# A nanobody against the core-binding domain of XerD

The surface this nanobody covers is mostly helical, with aromatic and aliphatic side chains lying among arginines and glutamates. It belongs to the core-binding domain of the tyrosine recombinase XerD from Chlorobaculum tepidum.

Target sequence: EPWRKTLETFLNYLTLERNFSGNTRASYLNDLGRYLAWLHECGVKPEEAAPGDIRKFIQELHEIGLEASSIARNISAIRSFHKFLL

Starting nanobody: QVQLVETGGGLVQPGGSLRLSCTASGFSIEFAYMNWVRQAPGKGLEWLSLIYGVGGEISYADSVKGRFTISRDNAKNTLYLQMNSLQPDDTAVYFCARAIFPKLGDPFASILHWGQGTQVTVSS

Computed backbone of the complex, before any changes:
């Protein structure tokens, strides 16, 4: 996974900033890992993802029936990750 | 390129056990919804189980709950299905399948990649 190292760097950064527990780190890893795997299958690099790509991913989460709170958590993680990439 | 290769099928007596393996290449199984699906002779596809994520979130179809156990070894990129208390109705070709998302209504619509399947036959 070409994105795996970047994701781990982001999570390590957040751990230092927020003293994340192992469980919190695992949750972020799962949420963002799914997003990044989806981008990869769409042929989209993380640094090149557009707002439309993110909206399409969120629509997919809706269609599979994730609860609103889980979707909100995914949106927060994705926004934080993309802010880190800037 | 994505590949999924199932092994471990065979002939077993009723009440017996088998352990299926699915070795994946071209992606990490940790970040995929990894599924087991079977197809009995002359029947349609039946979704059985999935596992996803670092914590290994697991779901089972009612027909196999309590008898089948899905597991994985992320370091070996290998998915497993432990099948206990097998009965003739469990006779089928068993497939390992990759999805990015589980779909609640049609679990097969989101499957991107299928293995070739492994035959399990339960017969005395």
């Amino acid at each position: 996974e070409p994105w795996r190292k970047t994701l781990e760097t982001f999570l390590n950064y957040l751990t230092l900033e927020r003293n994340f527990s192992g469980n919190t780190r695992a949750s972020y890893l799962n949420d963002l890992g799914r997003y990044l795997a989806w981008l990869h299958e769409c042929g989209v690099k993380p640094e090149e993802a557009a707002p439309g790509d993110i909206r399409k991913f969120i629509q997919e989460l809706h269609e599979i029936g994730l609860e609103a709170s889980s979707i909100a958590r995914n949106i927060s993680a994705i926004r934080s990750f993309h802010k880190f990439l800037l | 390129q994505v590949q999924l290769v199932e092994t471990g099928g065979g002939l077993v007596q009723p009440g017996g056990s088998l352990r299926l393996s699915c070795t994946a290449s071209g992606f990490s199984i940790e970040f995929a919804y990894m599924n087991w699906v079977r197809q009995a002779p002359g029947k349609g596809l039946e979704w059985l189980s999935l596992i996803y994520g670092v914590g290994g979130e697991i779901s089972y179809a009612d027909s196999v709950k309590g008898r089948f156990t899905i597991s994985r070894d992320n370091a070996k990129n290998t998915l497993y299905l432990q099948m206990n208390s097998l009965q003739p109705d469990d006779t089928a070709v068993y497939f390992c399948a990759r999805a990015i998302f589980p779909k609640l209504g049609d679990p097969f619509a989101s499957i991107l990649h299928w293995g070739q399947g492994t035959q399990v036959t339960v017969s005395s």

All structures and binding effects described here are computed, not measured. Numbering runs sequentially along each chain and follows no antibody scheme. Each mutant is made from, and compared with, the working design, meaning the best binder so far.

## F31E

On this prediction, F31E would weaken binding. In the binder's CDR1, F31 rests against target W3, R4, L29 and G33, whereas the mutant has no reliable pose. A carboxylate is probably a poor replacement for a ring on this largely nonpolar patch.

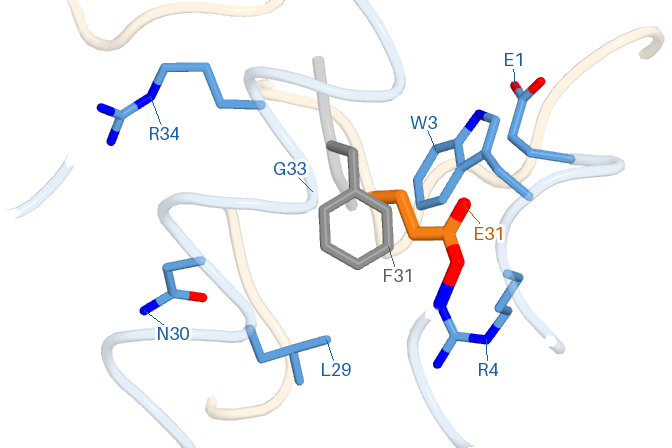
F31E beside target W3, R4, L29 and G33, with the old side chain gray, the new one orange and target residues blue. The close-ups each come from a single predicted structure, whose polar contacts are dashed; only those that persist from model to model count as bonds in the text.

## Y33E

The Y33E mutant is predicted to bind less well. Binder Y33 hydrogen-bonds to target R34. Glutamate could in principle pair with that arginine, but no dependable pose emerges, suggesting that charge cannot replace tyrosine's reach and shape.

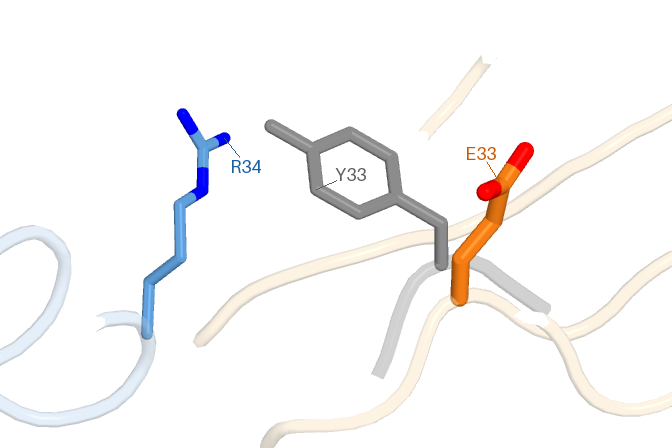
Y33E beside target R34.

## F31S+R98K

For F31S+R98K, computed binding is down. Serine removes the ring that covers target W3 and L29, while lysine alters the CDR3 side chain that forms a salt bridge with target E41. The mutant cannot be placed with confidence, and the two effects cannot be separated.

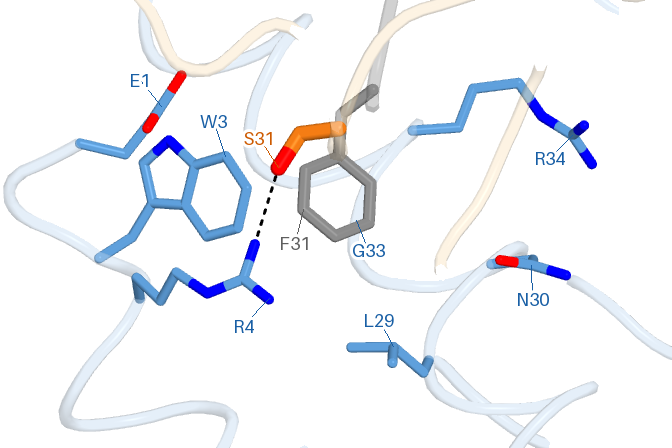
F31S near target W3, R4, L29 and G33.

## E30W+F31H+V54T

Introducing E30W+F31H+V54T is expected to leave binding about the same, so the working design stays. Binder W30 trades a salt bridge with target R4 for packing against R4 and L29. H31 still meets target W3 and R4, and T54 keeps the backbone hydrogen bond to target N30 while losing valine's packing. Histidine may preserve enough of a flat ring at position 31, with tryptophan covering some of the vacated surface.

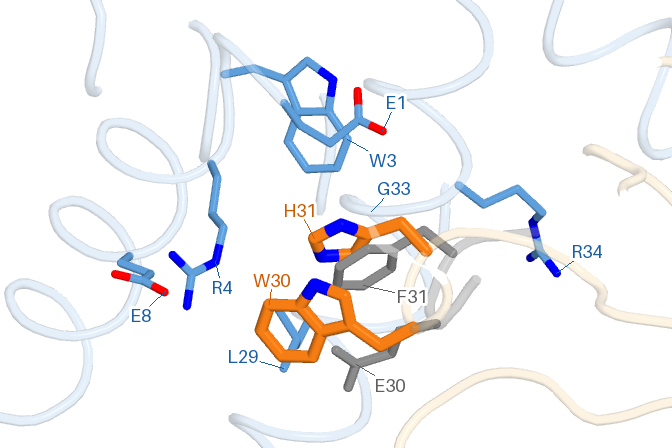
F31H and E30W near target W3, R4 and L29.

## F31E+Y52E

The main point about F31E+Y52E is that it weakens the modelled interaction. In CDR2, binder Y52 hydrogen-bonds to the backbone of target N30 and lies against R34. With both rings replaced, no convincing pose remains. Since F31E is unfavorable alone, the cost of Y52E is unknown.

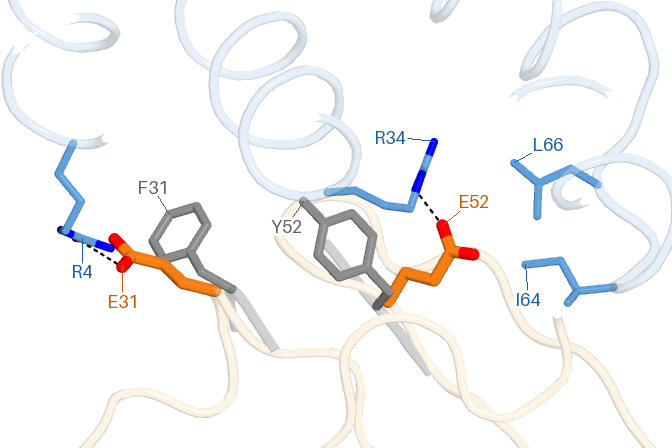
F31E+Y52E, with the old binder laid onto the new pose, and target R4, R34, I64 and L66.

## F101Y+L112H

Carrying F101Y+L112H, the binder is impaired in predicted binding. Its F101 sits among target R34, W38, F57, E60, L61 and I64, and its L112 leans on target E41. The mutant's placement is uncertain. An added hydroxyl may fit poorly in the mostly nonpolar pocket, although histidine could also contribute.

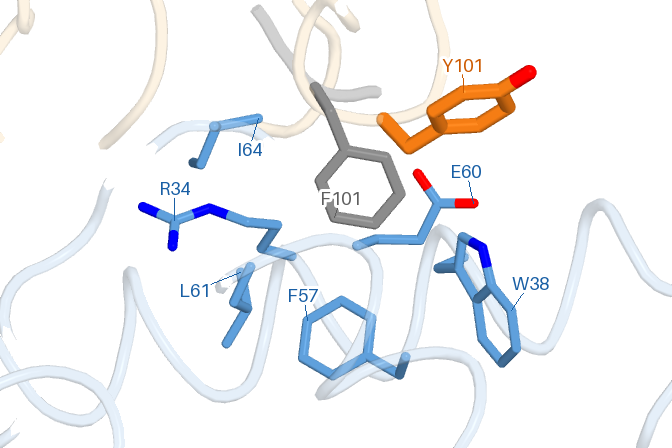
F101Y among target R34, W38, F57, E60, L61 and I64.

## V54D+I100V+L104R

By this calculation, V54D+I100V+L104R would strengthen binding, and it becomes the working design. Binder R104 hydrogen-bonds to the backbone of target E63, where leucine only grazed I64 and G65. V100 retains the packing against target W38 and E41. D54 gives up valine's contacts with target A26 and L29 and only brushes N30, while binder E57 gains a salt bridge with target R34. The new polar contacts may outweigh the lost packing, but no single substitution can take the credit.

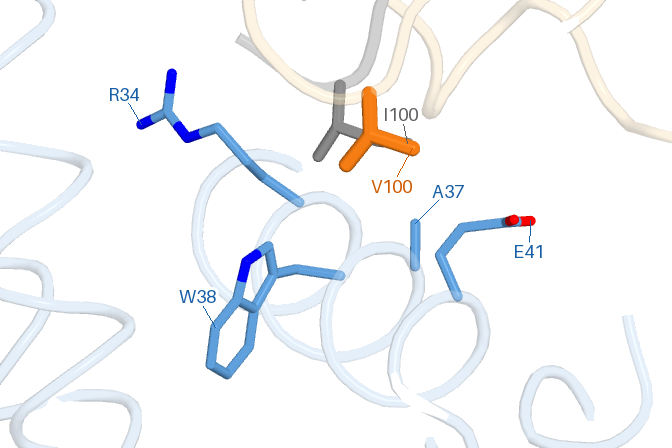
I100V near target R34, A37, W38 and E41.

## K103R

The K103R mutant is predicted to bind about equally well and is not retained. Either side chain at this binder position forms a salt bridge with target E60, so the positive charge seems to matter more than the group carrying it.

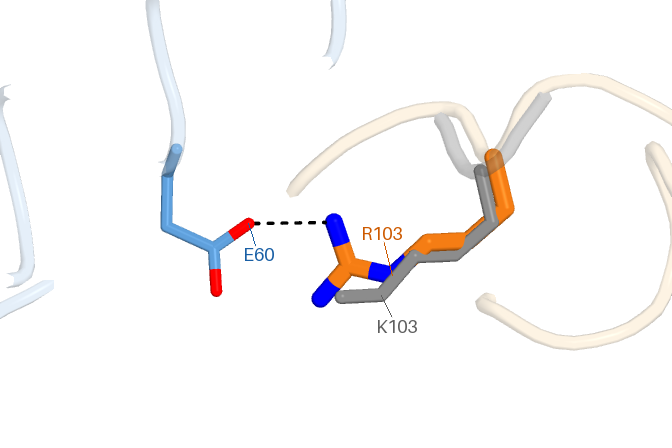
K103R beside target E60.

## F31I

For F31I, computed binding is probably down. Isoleucine still reaches target W3 and L29 but no longer R4 or G33. The salt bridges from binder E30 to target R4 and binder R98 to target E41 disappear, although others form. A branched hydrophobic side chain appears to be an imperfect stand-in for the ring.

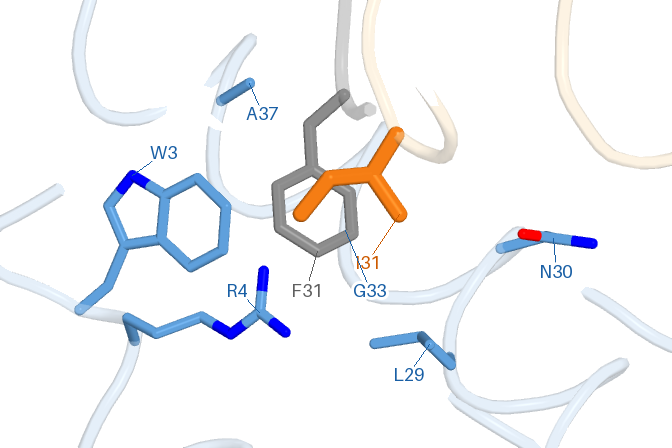
F31I near target W3, R4, L29 and G33.

## A32Y+L112T

Introducing A32Y+L112T is expected to raise binding, and both substitutions are carried forward. Binder A32 has no steady target contact, whereas Y32 lies against target A37 and E41 and hydrogen-bonds to E41. Binder T112 largely withdraws from that glutamate. Tyrosine plausibly fills unused space, though the pair is only assessed together.

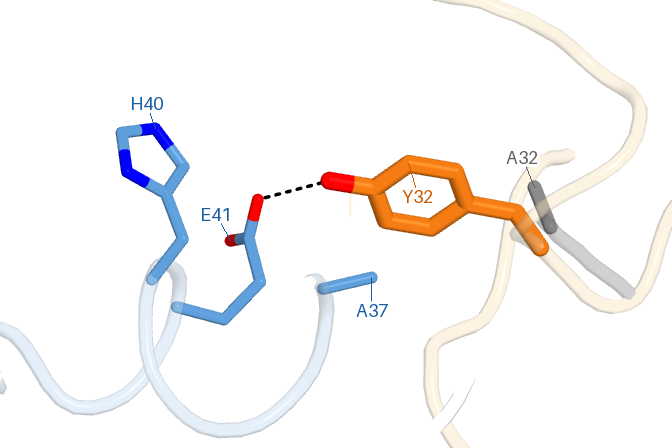
A32Y near target A37, H40 and E41.

## K103Y+R104L

The net effect of K103Y+R104L is a weaker modelled interaction. Binder Y103 replaces the salt bridge to target E60 with a hydrogen bond and packing against I64, while L104 loses the hydrogen bond to the target E63 backbone. Removing both positive charges likely makes CDR3 a poorer match for this acidic edge.

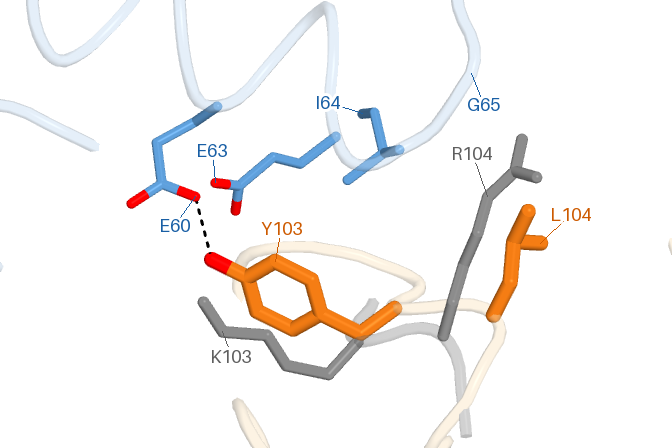
K103Y+R104L near target E60, E63, I64 and G65.

## F101L+P102A

Carrying F101L+P102A, the binder is essentially unchanged in predicted binding, and the pair is not adopted. Its L101 stays in the pocket by target R34 and W38 but loses F57 and L61, and A102 scarcely reaches target I64, on which proline rests. A new salt bridge from binder K103 to target E63 may help offset contacts lost in CDR1.

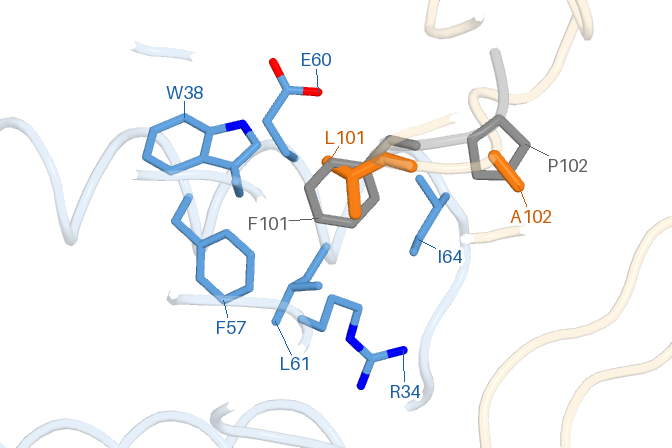
F101L+P102A among target R34, W38, F57, E60, L61 and I64.

## F31M+Y32H+F101Y

On this prediction, F31M+Y32H+F101Y would make binding far weaker. The substitutions alter the binder's contacts with the target's W3 patch, E41 and W38 pocket all at once, and no trustworthy pose results. Disturbing several anchors together may explain the size of the loss.

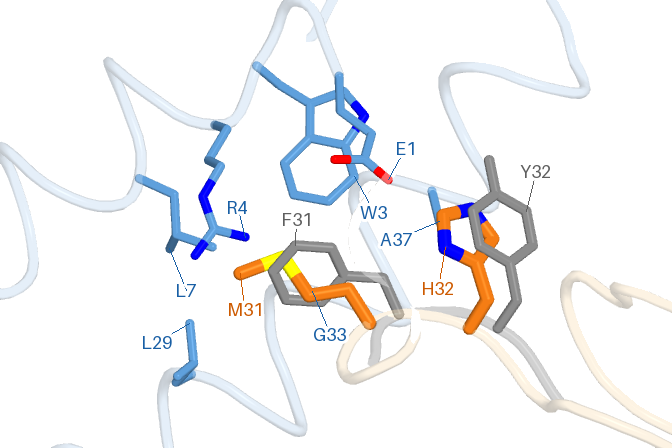
F31M and Y32H near target W3, R4, L29, G33 and A37.

## E30I

The E30I mutant is predicted to bind slightly less well. Isoleucine gives up the salt bridge with target R4 and only skims L29 and N30. Nearby, binder F31 loses target R4 and binder Y32 loses target E41, suggesting a modest loosening of CDR1.

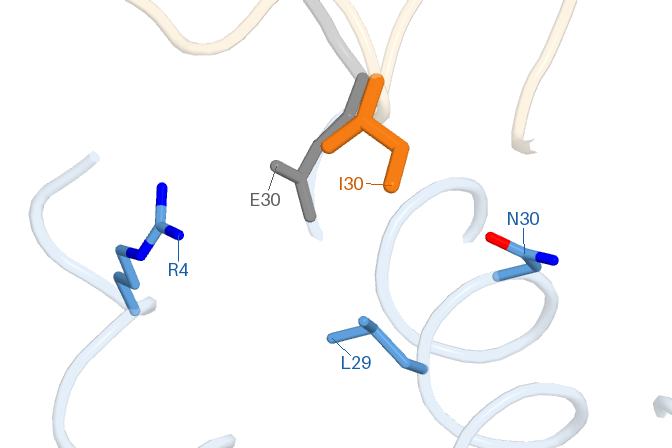
E30I near target R4, L29 and N30.

## F27N+Y32H

For F27N+Y32H, computed binding is down. Binder position 27 hardly meets the target in either form. H32 loses tyrosine's packing against target A37 and E41 and its hydrogen bond, and binder S28 loses its bonds to target E1 and R4. Histidine may be too short, although F27N could also unsettle the loop.

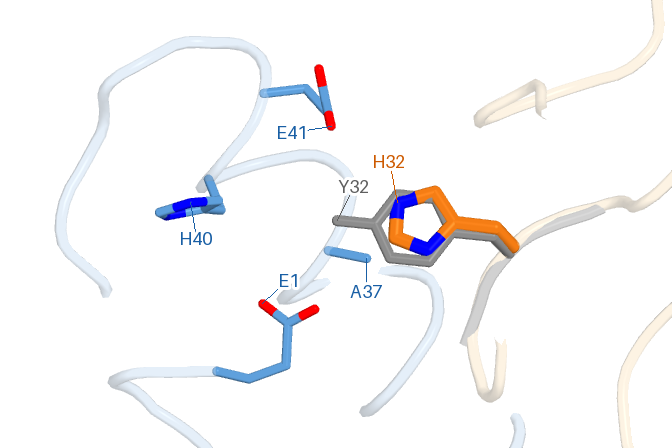
Y32H near target E1, A37, H40 and E41.

## F101L

Introducing F101L alone is expected to raise binding, and it joins the working design. Leucine keeps target R34, W38, F57 and E60 while releasing L61 and I64. The contacts do not explain the gain, though the smaller side chain may sit more comfortably. The neutral result for F101L+P102A now suggests that losing the proline cancels this benefit.

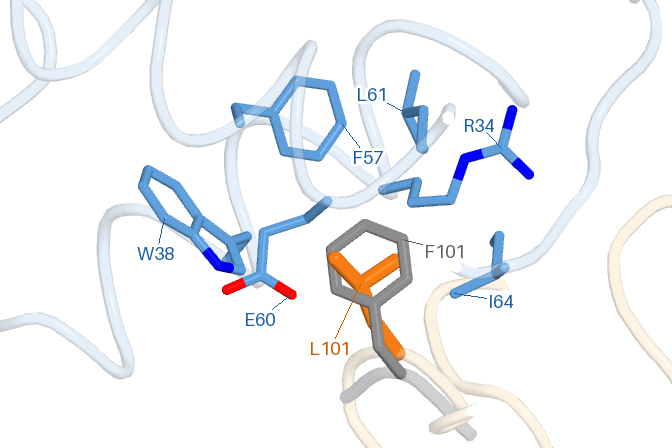
F101L among target R34, W38, F57, E60, L61 and I64.

## E30L+S110G

The point to note about E30L+S110G is that it leaves the modelled interaction about level, and neither substitution is kept. Binder L30 loses the salt bridge with target R4, and position 110 has no steady contact before or after. As with E30I, the bridge appears to be a minor contributor.

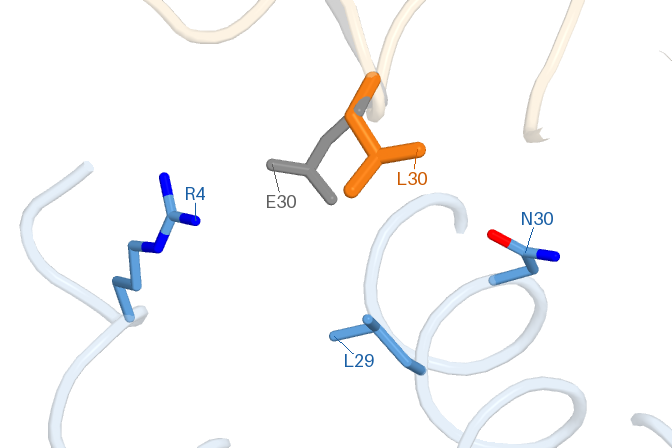
E30L near target R4, L29 and N30.

## F31T+L101N+P102L

Carrying F31T+L101N+P102L, the binder is severely impaired in predicted binding. Of the patch that F31 covers, T31 retains only target G33. Binder N101 touches target W38 and hydrogen-bonds to E60 but loses R34 and F57, and L102 slips away from target I64. Stripping nonpolar contact from both main patches is the likely cause, with each substitution's share unresolved.

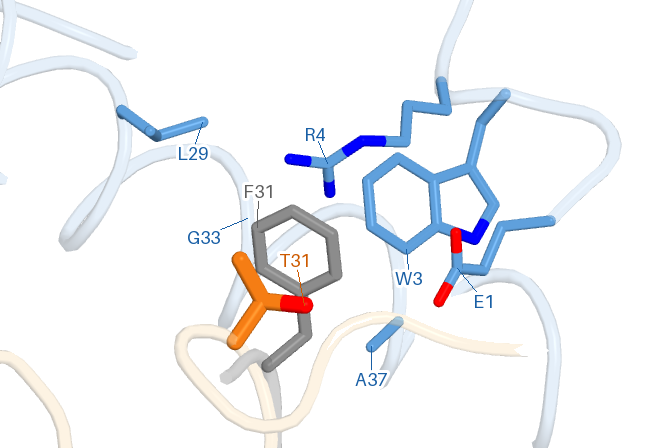
F31T near target W3, R4, L29 and G33.

## What this target wants from a binder

The best design overall carries A32Y+V54D+I100V+F101L+L104R+L112T. It is predicted to bind far better than the start, with a confidently modelled interface.

Final sequence: QVQLVETGGGLVQPGGSLRLSCTASGFSIEFYYMNWVRQAPGKGLEWLSLIYGDGGEISYADSVKGRFTISRDNAKNTLYLQMNSLQPDDTAVYFCARAVLPKRGDPFASITHWGQGTQVTVSS

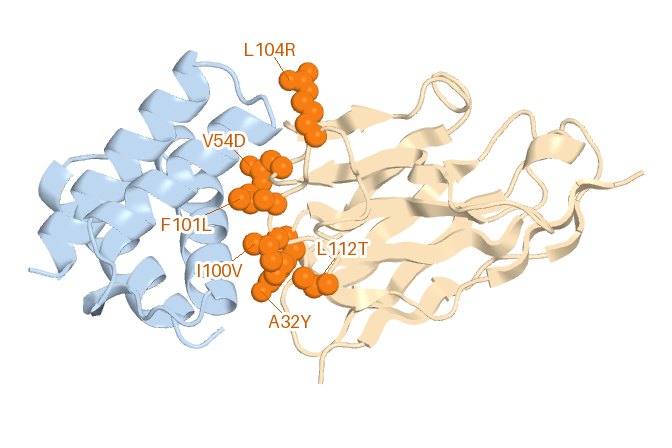
The whole final complex, with the target pale blue, the binder pale orange and side chains that differ from the start as orange spheres.

The predictions favor two different nonpolar anchors on the binder: a flat ring at position 31 against target W3, R4 and L29, and leucine at 101 in the pocket by target W38 and F57, supported by proline at 102. Between them, the favored design holds target R34 with binder Y33, Y52 and E57, and target E41 with binder Y32, R98 and V100. Positive side chains at binder positions 103 and 104 appear to suit the edge formed by target E60 and E63, with lysine or arginine serving at 103. Binder position 30 is comparatively tolerant.

The predictions disfavor glutamate at binder position 31 or 33, and probably isoleucine at 31. Small polar residues at 31, histidine at 32, tyrosine or asparagine at 101, and loss of both charges at 103 and 104 also look unfavorable, although that evidence comes only from combined substitutions.